The target is signal peptidase I from Chloroflexota.

Target sequence: MDNSPVFIKRSVYILEKLFVGIIRINNFSMTPNIYPGEYFLYERKCTLISNYHRGDVVVIKTSRSDQRTLKRVIGIEKDLVQIIGAKILVNDKVIVTRDDYFESQNQQKQQWKVGVGELFVMGDNFQDSIDSRRYGPINLNLVQGRAWLRVWPLNLIGKKF

Starting minibinder sequence: MSSFPDPRDYDALYDALRNATRAELERFAAEHGMSVDEARAFVEDFRDAVEALMRRNGFRRRR

Folding the sequences together gives this model.
Amino acid sequence: MDNSPVFIKRSVYILEKLFVGIIRINNFSMTPNIYPGEYFLYERKCTLISNYHRGDVVVIKTSRSDQRTLKRVIGIEKDLVQIIGAKILVNDKVIVTRDDYFESQNQQKQQWKVGVGELFVMGDNFQDSIDSRRYGPINLNLVQGRAWLRVWPLNLIGKKF
Amino acid sequence: MSSFPDPRDYDALYDALRNATRAELERFAAEHGMSVDEARAFVEDFRDAVEALMRRNGFRRRR
């Protein structure tokens, strides 16, 4: 019913009770959906098993300089992820085709089988992201939680990503 | 491990909310169909929520 400030305030108040973290974005790996200088709330892992789904954006801790970053979940446990030219496939279904001209010249084929307790993650900026294409599926121990709300800058609060 | 949130992220967000400009508030208000006064109230409440999250996570921000 109401999309008033009261609803937004209640949402933030409820989040305080859900073990929420805050992350500031400092790189371009998730462009054009997410830019440096933006802030996100993320759900920390609960005390039980955390389940992630394809399409989720997650906060991960990389081995590179101890920084935290956002990546998108492309593959989950038991998925076969393949990259053939500019196409990304999960279980033989094309899920993304980039508009770049990789398909005409790129003959590189890579694939990964996502294991138990692992996620295959990628940045939305296909060309400017160091992700599972370089280091393979990641263990859930590196995942700090799922980003679910953009909270800064003010004109982007609540915008989807 | 030590995967706690970085206190600097909370500090930076708190300061950004505290220092929100009139232009930012006007743009937010227009986008969300509220008055500038309502936008300011929301920003202040969100800032206070950030501070409360900092306290819950053990970050010292007492004034």
């Amino acid at each position: 019913m109401d999309n008033s400030p009261v609803f937004i305030k209640r949402s933030v108040y409820i989040l305080e009770k859900l073990f929420v973290g805050i992350i500031r974005i400092n790189n371009f790996s998730m462009t054009p959906n997410i830019y440096p200088g933006e802030y996100f709330l993320y759900e920390r892992k609960c005390t039980l098993i955390s389940n992630y789904h394809r399409g989720d954006v997650v906060v991960i801790k990389t081995s590179r300089s101890d920084q935290r970053t956002l990546k998108r979940v492309i593959g989950i446990e038991k998925d076969l992820v393949q990259i053939i030219g500019a196409k990304i496939l999960v279980n033989d279904k094309v899920i993304v085709t980039r508009d770049d001209y990789f398909e005409s010249q790129n003959q590189q084929k890579q694939q990964w089988k996502v294991g138990v307790g692992e996620l295959f993650v990628m940045g939305d900026n296909f060309q400017d992201s160091i992700d599972s294409r370089r280091y393979g599926p990641i263990n859930l121990n590196l995942v700090q939680g799922r980003a679910w709300l953009r909270v800064w800058p003010l004109n982007l609060i609540g915008k989807k990503f | 491990m030590s995967s706690f949130p970085d206190p600097r992220d909370y500090d930076a967000l708190y300061d950004a909310l505290r220092n929100a400009t009139r232009a930012e508030l006007e743009r937010f208000a227009a986008e969300h169909g509220m008055s500038v006064d309502e936008a300011r109230a929301f920003v202040e409440d969100f800032r206070d929520a950030v501070e409360a999250l900092m306290r819950r996570n053990g970050f010292r921000r007492r004034r």

All structures and outcomes described here are computed predictions, and none has been measured.

Next to the parent sequence, initially the starting minibinder, the design with Pro5Phe, Leu13Tyr and Glu24Ile is predicted to bind the target less well. The replacements put aromatic rings in the binder's opening loop and first helix and remove a charge from its second helix. Neither sequence has a reliably modelled position on the target, so contacts cannot explain the decline, and the parent stays.

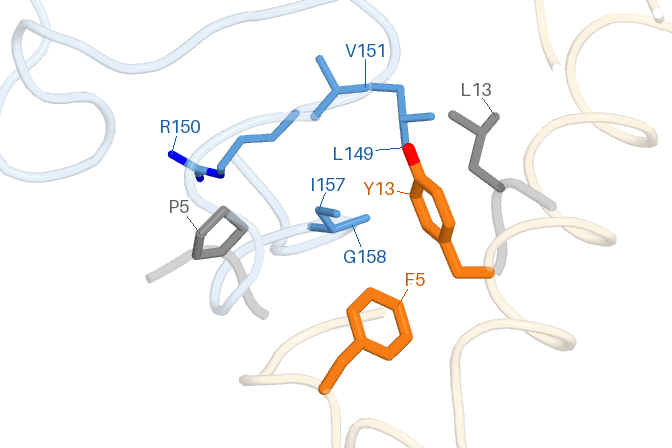
Leu13Tyr and Pro5Phe, with the parent overlaid on the new pose, showing old side chains in gray, new ones in orange, and target Leu149, Arg150, Val151 and Ile157 in blue. In every panel, a dashed line is a polar contact in that particular model; the text follows the consensus of the predictions, so the two can differ.

With Ser3Tyr, Tyr10Leu and Phe42Met, predicted binding worsens. The loop gains a ring, while the first and third helices each lose one. The placement remains uncertain, and the effects of the replacements cannot be separated.

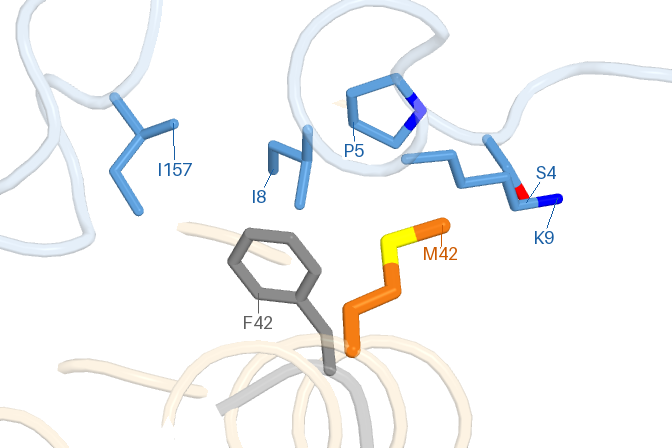
Phe42Met with target Pro5, Ile8, Lys9 and Ile157.

Consider Ala52Ser, which leaves predicted binding about where it was. A small added hydroxyl appears to be tolerated in the third helix, though no partner can be assigned to it. The parent keeps its alanine.

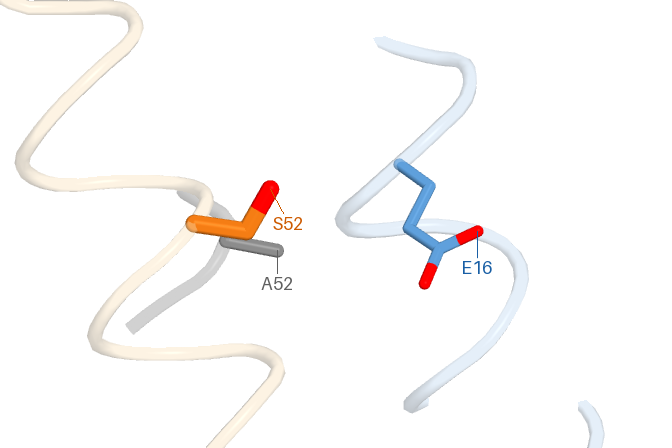
Ala52Ser with target Glu16.

In comparison to the parent sequence, the binder carrying Ser3Thr, Leu13Gln and Val50Phe shows a loss of computed affinity. Beyond the modest loop change, it makes a hydrophobic site in the first helix polar and enlarges one in the third. Either could disturb packing, but there is no dependable pose to check this against.

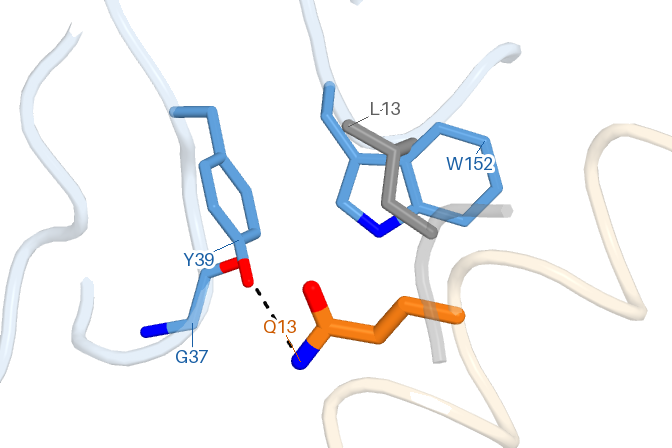
Leu13Gln with target Gly37, Tyr39 and Trp152, the parent overlaid on the new pose.

Next to the same parent, the Leu53Phe design is expected to bind more weakly. This third-helix position stays hydrophobic, which suggests that the size or shape of the ring is the difficulty. Its contacts are unresolved.

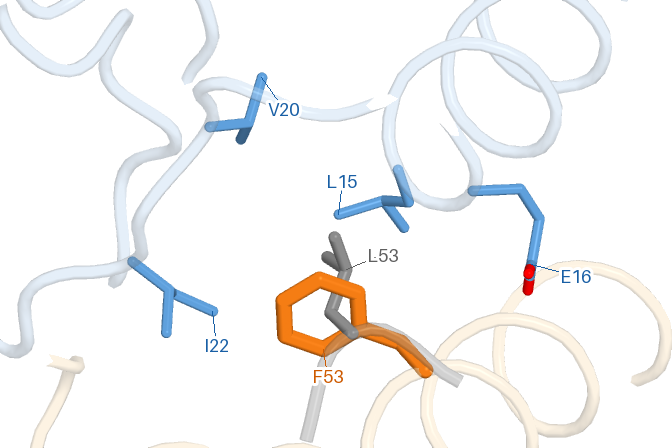
Leu53Phe with target Leu15, Glu16, Val20 and Ile22.

For Ala41Asp, also in the third helix, modelled binding holds roughly steady. The alanine's surroundings are uncertain, and the aspartate finds no consistent partner on the target, which may be why its charge matters little. It is not carried forward.

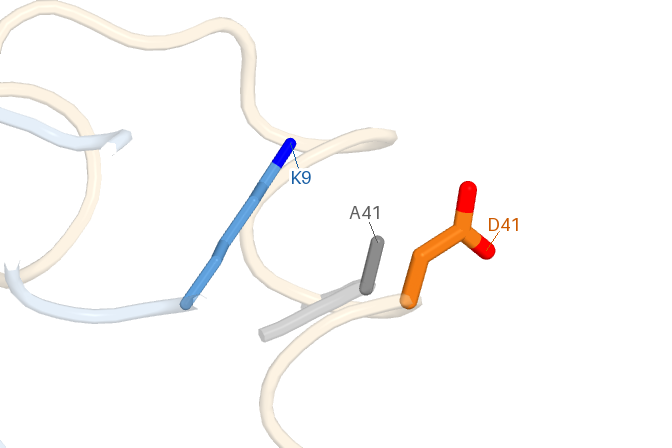
Ala41Asp with target Lys9.

Consider Phe4Asp, Asp9Tyr and Phe28His, which together weaken predicted binding. The loop gains a carboxylate, the first helix loses one, and the second takes a more polar ring. Neither binder is placed securely enough to show which change matters.

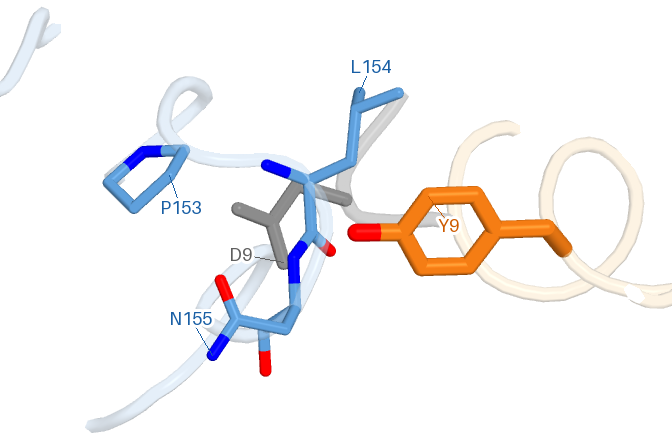
Asp9Tyr with target Pro153, Leu154 and Asn155, the parent overlaid on the new pose.

Compared with the parent sequence, the binder carrying Ala52Glu loses predicted affinity. Since serine is tolerated at this third-helix site, the length or charge of glutamate is a likelier cause than polarity alone, although no trustworthy contacts confirm it.

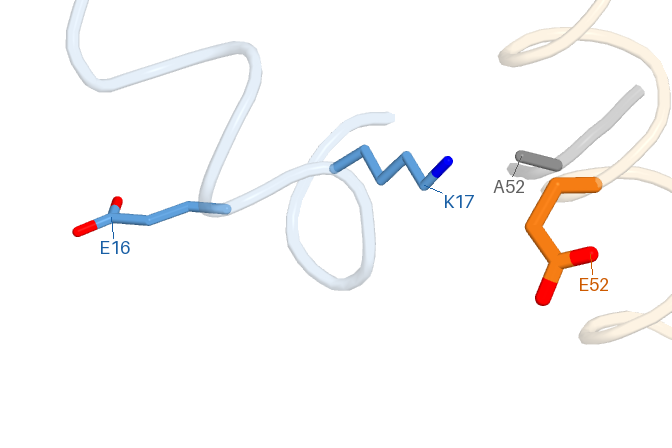
Ala52Glu with target Glu16 and Lys17.

Beside the parent, the design with Tyr10Phe, Ala12Ile and Phe28Glu is computed to bind less well. The first helix becomes more hydrophobic, and the second exchanges a ring for a charge. How either binder sits on the target is unclear, leaving the cause open.

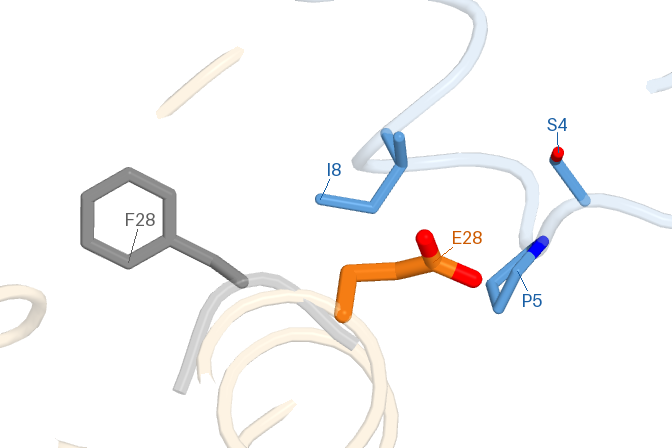
Phe28Glu with target Ser4, Pro5 and Ile8, the parent overlaid on the new pose.

When Ala12Ile is made alone, predicted binding worsens. Isoleucine branches close to the backbone and suits a helix less well than alanine does. That is a possible explanation, but there are no reliable contacts to support it.

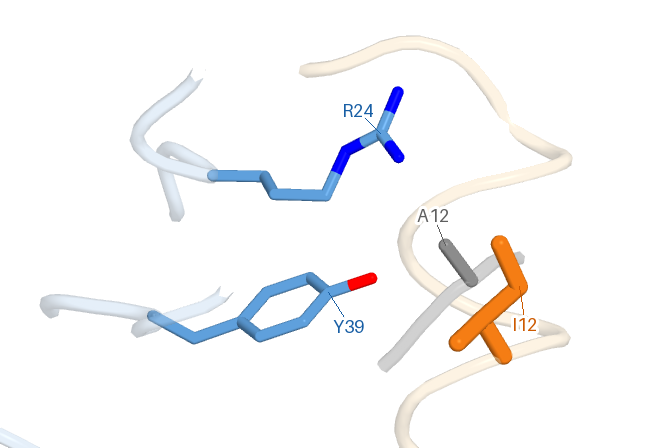
Ala12Ile with target Arg24 and Tyr39.

Take Phe4Gln, which leaves expected binding essentially unchanged. Both poses are uncertain, but the result suggests that the aromatic ring in this loop offers little that a neutral polar side chain cannot. The starting sequence remains the parent.

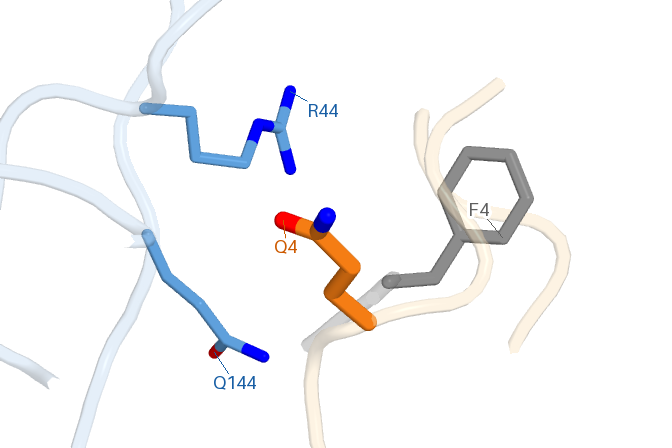
Phe4Gln with target Arg44 and Gln144.

Relative to the parent sequence, the binder carrying His32Val shows lower modelled affinity. Valine lacks histidine's hydrogen-bonding ring and may fit the second helix poorly. Without a settled pose, neither effect can be tied to a target residue.

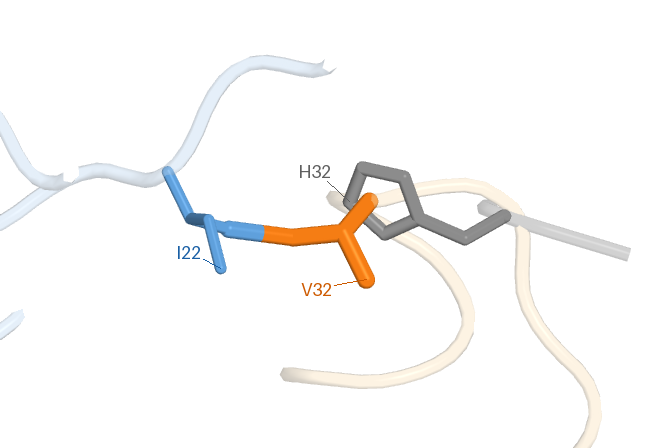
His32Val with target Ile22, the parent overlaid on the new pose.

Next to the parent sequence, the Pro5Gln design is predicted to bind better. The binder now takes a defined position, with its loop residue Gln5 resting against Arg44 on a target strand. Removing proline frees the backbone and adds a longer polar side chain, either of which may help the loop meet the target. This design becomes the parent.

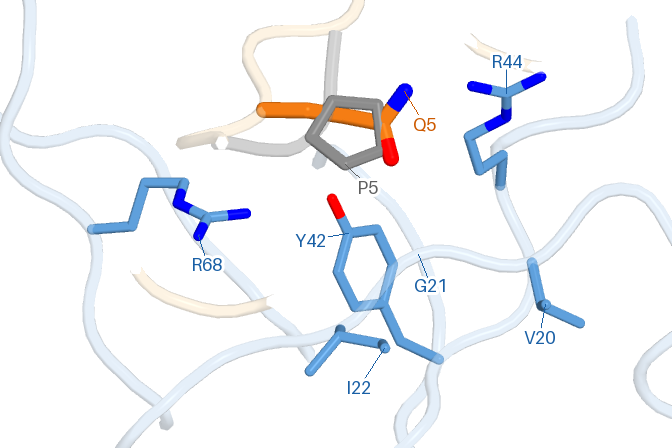
Pro5Gln with target Tyr42, Arg44 and Arg68.

With Leu17Asp, predicted binding worsens sharply. In the parent, this first-helix leucine lies against target Trp152, whereas the variant can no longer be placed reliably. Aspartate is costly to strip of water and probably makes a poor substitute for hydrocarbon beside the indole ring.

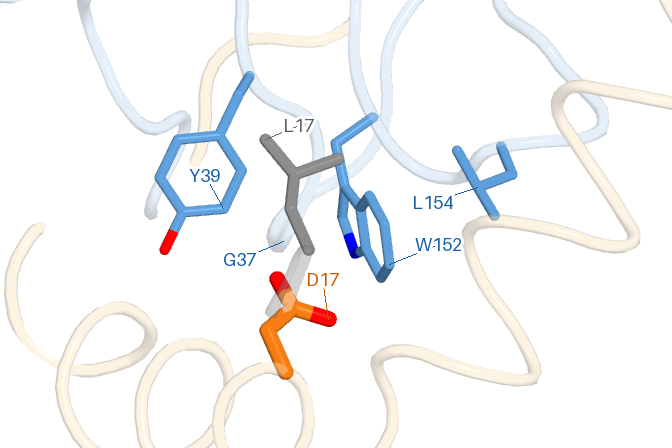
Leu17Asp with target Tyr39, Trp152 and Leu154, the variant overlaid on the parent's pose.

Consider Leu53Phe in the present parent, where it greatly weakens computed binding. The leucine touches target Ile22, and with phenylalanine the pose becomes uncertain. The ring is thus unfavorable in both backgrounds, suggesting that this site needs the fit of a smaller aliphatic group.

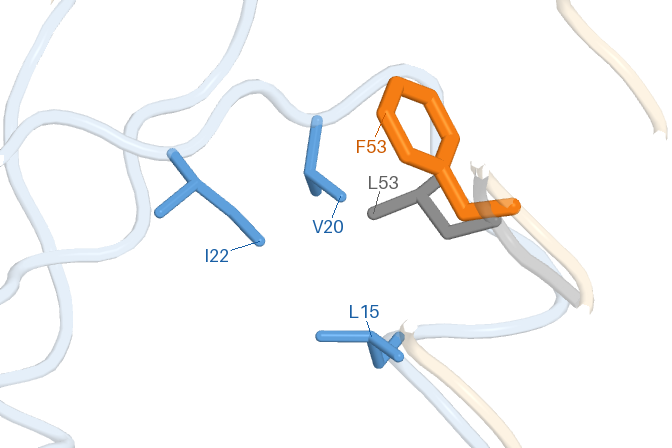
Leu53Phe with target Leu15, Val20 and Ile22, the variant overlaid on the parent's pose.

In comparison to the parent sequence, the binder carrying Phe4Asp shows a large gain in predicted affinity. The loop's phenylalanine leans on target Asp66 and Arg68. Aspartate instead forms a salt bridge with target Arg44, hydrogen bonds to Tyr42 and touches Gln144, while its backbone hydrogen bonds to target Tyr42 and Arg68. A carboxylate plausibly suits this basic patch much better than a ring.

Elsewhere, binder Phe42 trades target Val12 for Phe7 and Ser11, binder Phe46 reaches target Ile14, and binder His32 leaves target Asn3. The earlier design containing Phe4Asp fares worse than its parent, so the accompanying replacements or the binder's Pro5 may mask the benefit there. Asp4 is carried forward with Gln5.

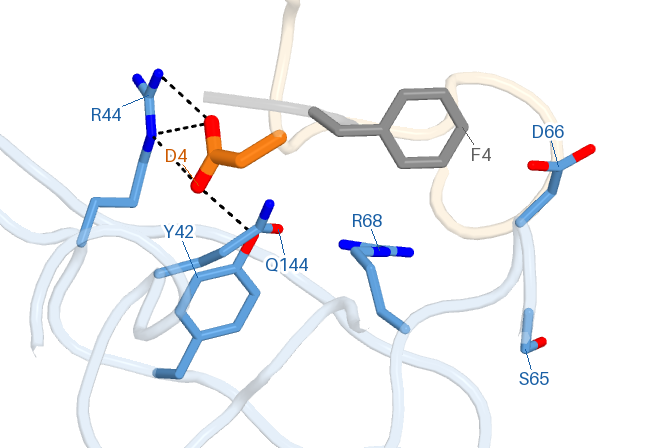
Phe4Asp with target Tyr42, Arg44, Asp66, Arg68 and Gln144.

Beside this parent, the design with Leu13Asp, Ala16Gly and Arg56Lys is expected to bind far less well. In the parent's first helix, Leu13 nestles among target Ile22, Tyr39 and Trp152, and Ala16 also meets Trp152. Arg56, in its third helix, hydrogen bonds to the backbone of target Leu15 and Lys17. The variant sits differently: its aspartate and lysine have no lasting target contacts, and its glycine only grazes target Tyr39. Lost hydrophobic packing, a more flexible helix and lost hydrogen bonds could all contribute.

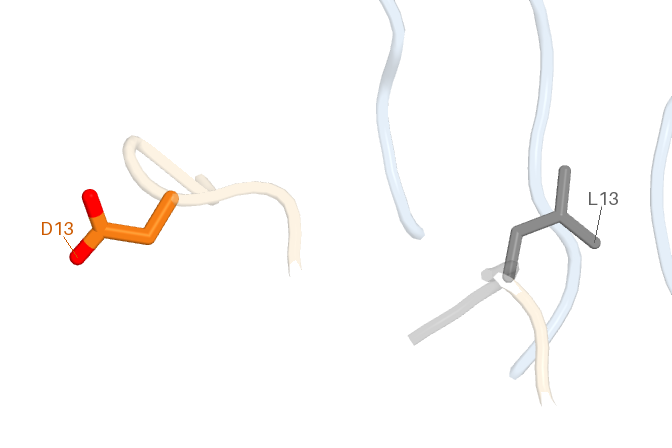
Leu13Asp, with the parent overlaid on the new pose and no target residue near enough to draw.

For Leu13Asp combined with Asp45Ala and Ala49Phe, modelled binding falls steeply. In the parent's third helix, Asp45 only brushes target Ser11, while Ala49 fits against target Ile14 and Leu15. The variant has no dependable pose. A ring may crowd the alanine's site, and charge again replaces the well-packed Leu13, but neither effect is isolated. The parent stays.

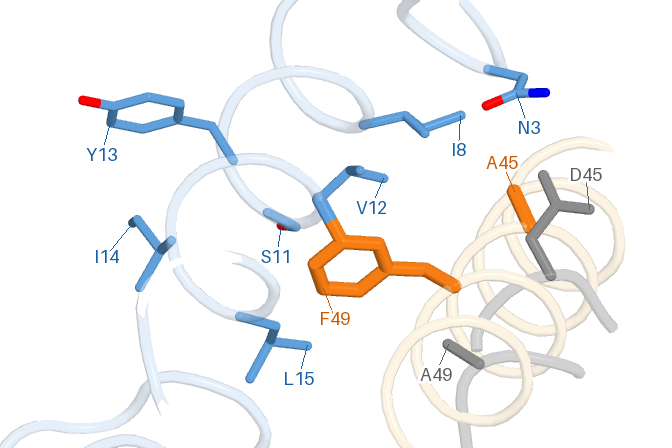
Ala49Phe and Asp45Ala with target Ser11, Val12, Ile14 and Leu15.

Consider Gln5Asp, Ala12Glu and Phe28Met, which together improve predicted binding. Where the loop's glutamine simply touches target Arg44, aspartate forms salt bridges with Arg44 and Arg68 and a hydrogen bond to Tyr42. In the first helix, glutamate turns alanine's packing against target Tyr39 into a hydrogen bond. In the second, methionine keeps the ring's contact with target Leu154 but gives up Ile8 and Ile157.

Other contacts adjust. Binder Asp4 loses its bonds to target Arg44 and Tyr42 and gains a hydrogen bond to Gln144. Binder Tyr10 now meets target Gly21 and hydrogen bonds to Arg44, while binder Ala49 leaves target Ile14. Better charge pairing is a plausible source of the gain, though no single replacement can be credited. All three are kept.

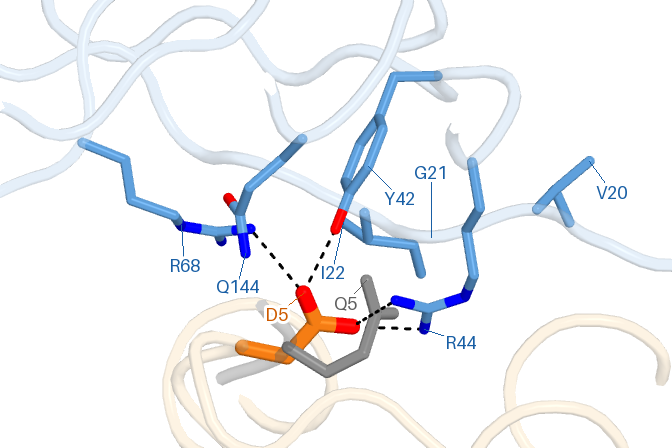
Gln5Asp with target Tyr42, Arg44, Arg68 and Gln144.

This design ranks highest in the series, with a confidently modelled interface and far better predicted binding than the start. It differs from the starting sequence by Phe4Asp, Pro5Asp, Ala12Glu and Phe28Met.

Final sequence: MSSDDDPRDYDELYDALRNATRAELERMAAEHGMSVDEARAFVEDFRDAVEALMRRNGFRRRR

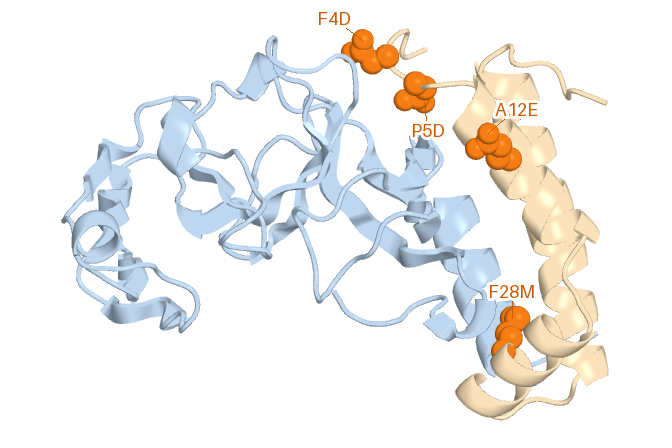
The whole final complex, with the target in pale blue, the binder in pale orange, and side chains that differ from the start as orange spheres.

The predictions favor a binder that brings an acidic loop to the target's patch of Tyr42, Arg44, Arg68 and Gln144. Aspartate at binder position 4 has the clearest support. At position 5, glutamine is preferred to proline, and aspartate belongs to the best combination. Binder Asp9, Tyr10 and Glu12 extend the polar network to target Arg68, Arg44 and Tyr39, respectively, although their separate contributions are untested.

The rest of the favored interface is largely hydrophobic. Binder Leu13, Ala16 and Leu17 supply aliphatic surface around target Trp152. Binder Val50 and Leu53 cover target Ile22, while the rings of binder Phe42 and Phe46 meet target residues including Phe7, Ile14 and Leu41. The predictions argue against aspartate at binder position 17, phenylalanine at 53, isoleucine at 12, valine at 32 and glutamate at 52. With less certainty, because the evidence comes from combined replacements, they also favor keeping leucine at 13 and a small side chain at 49.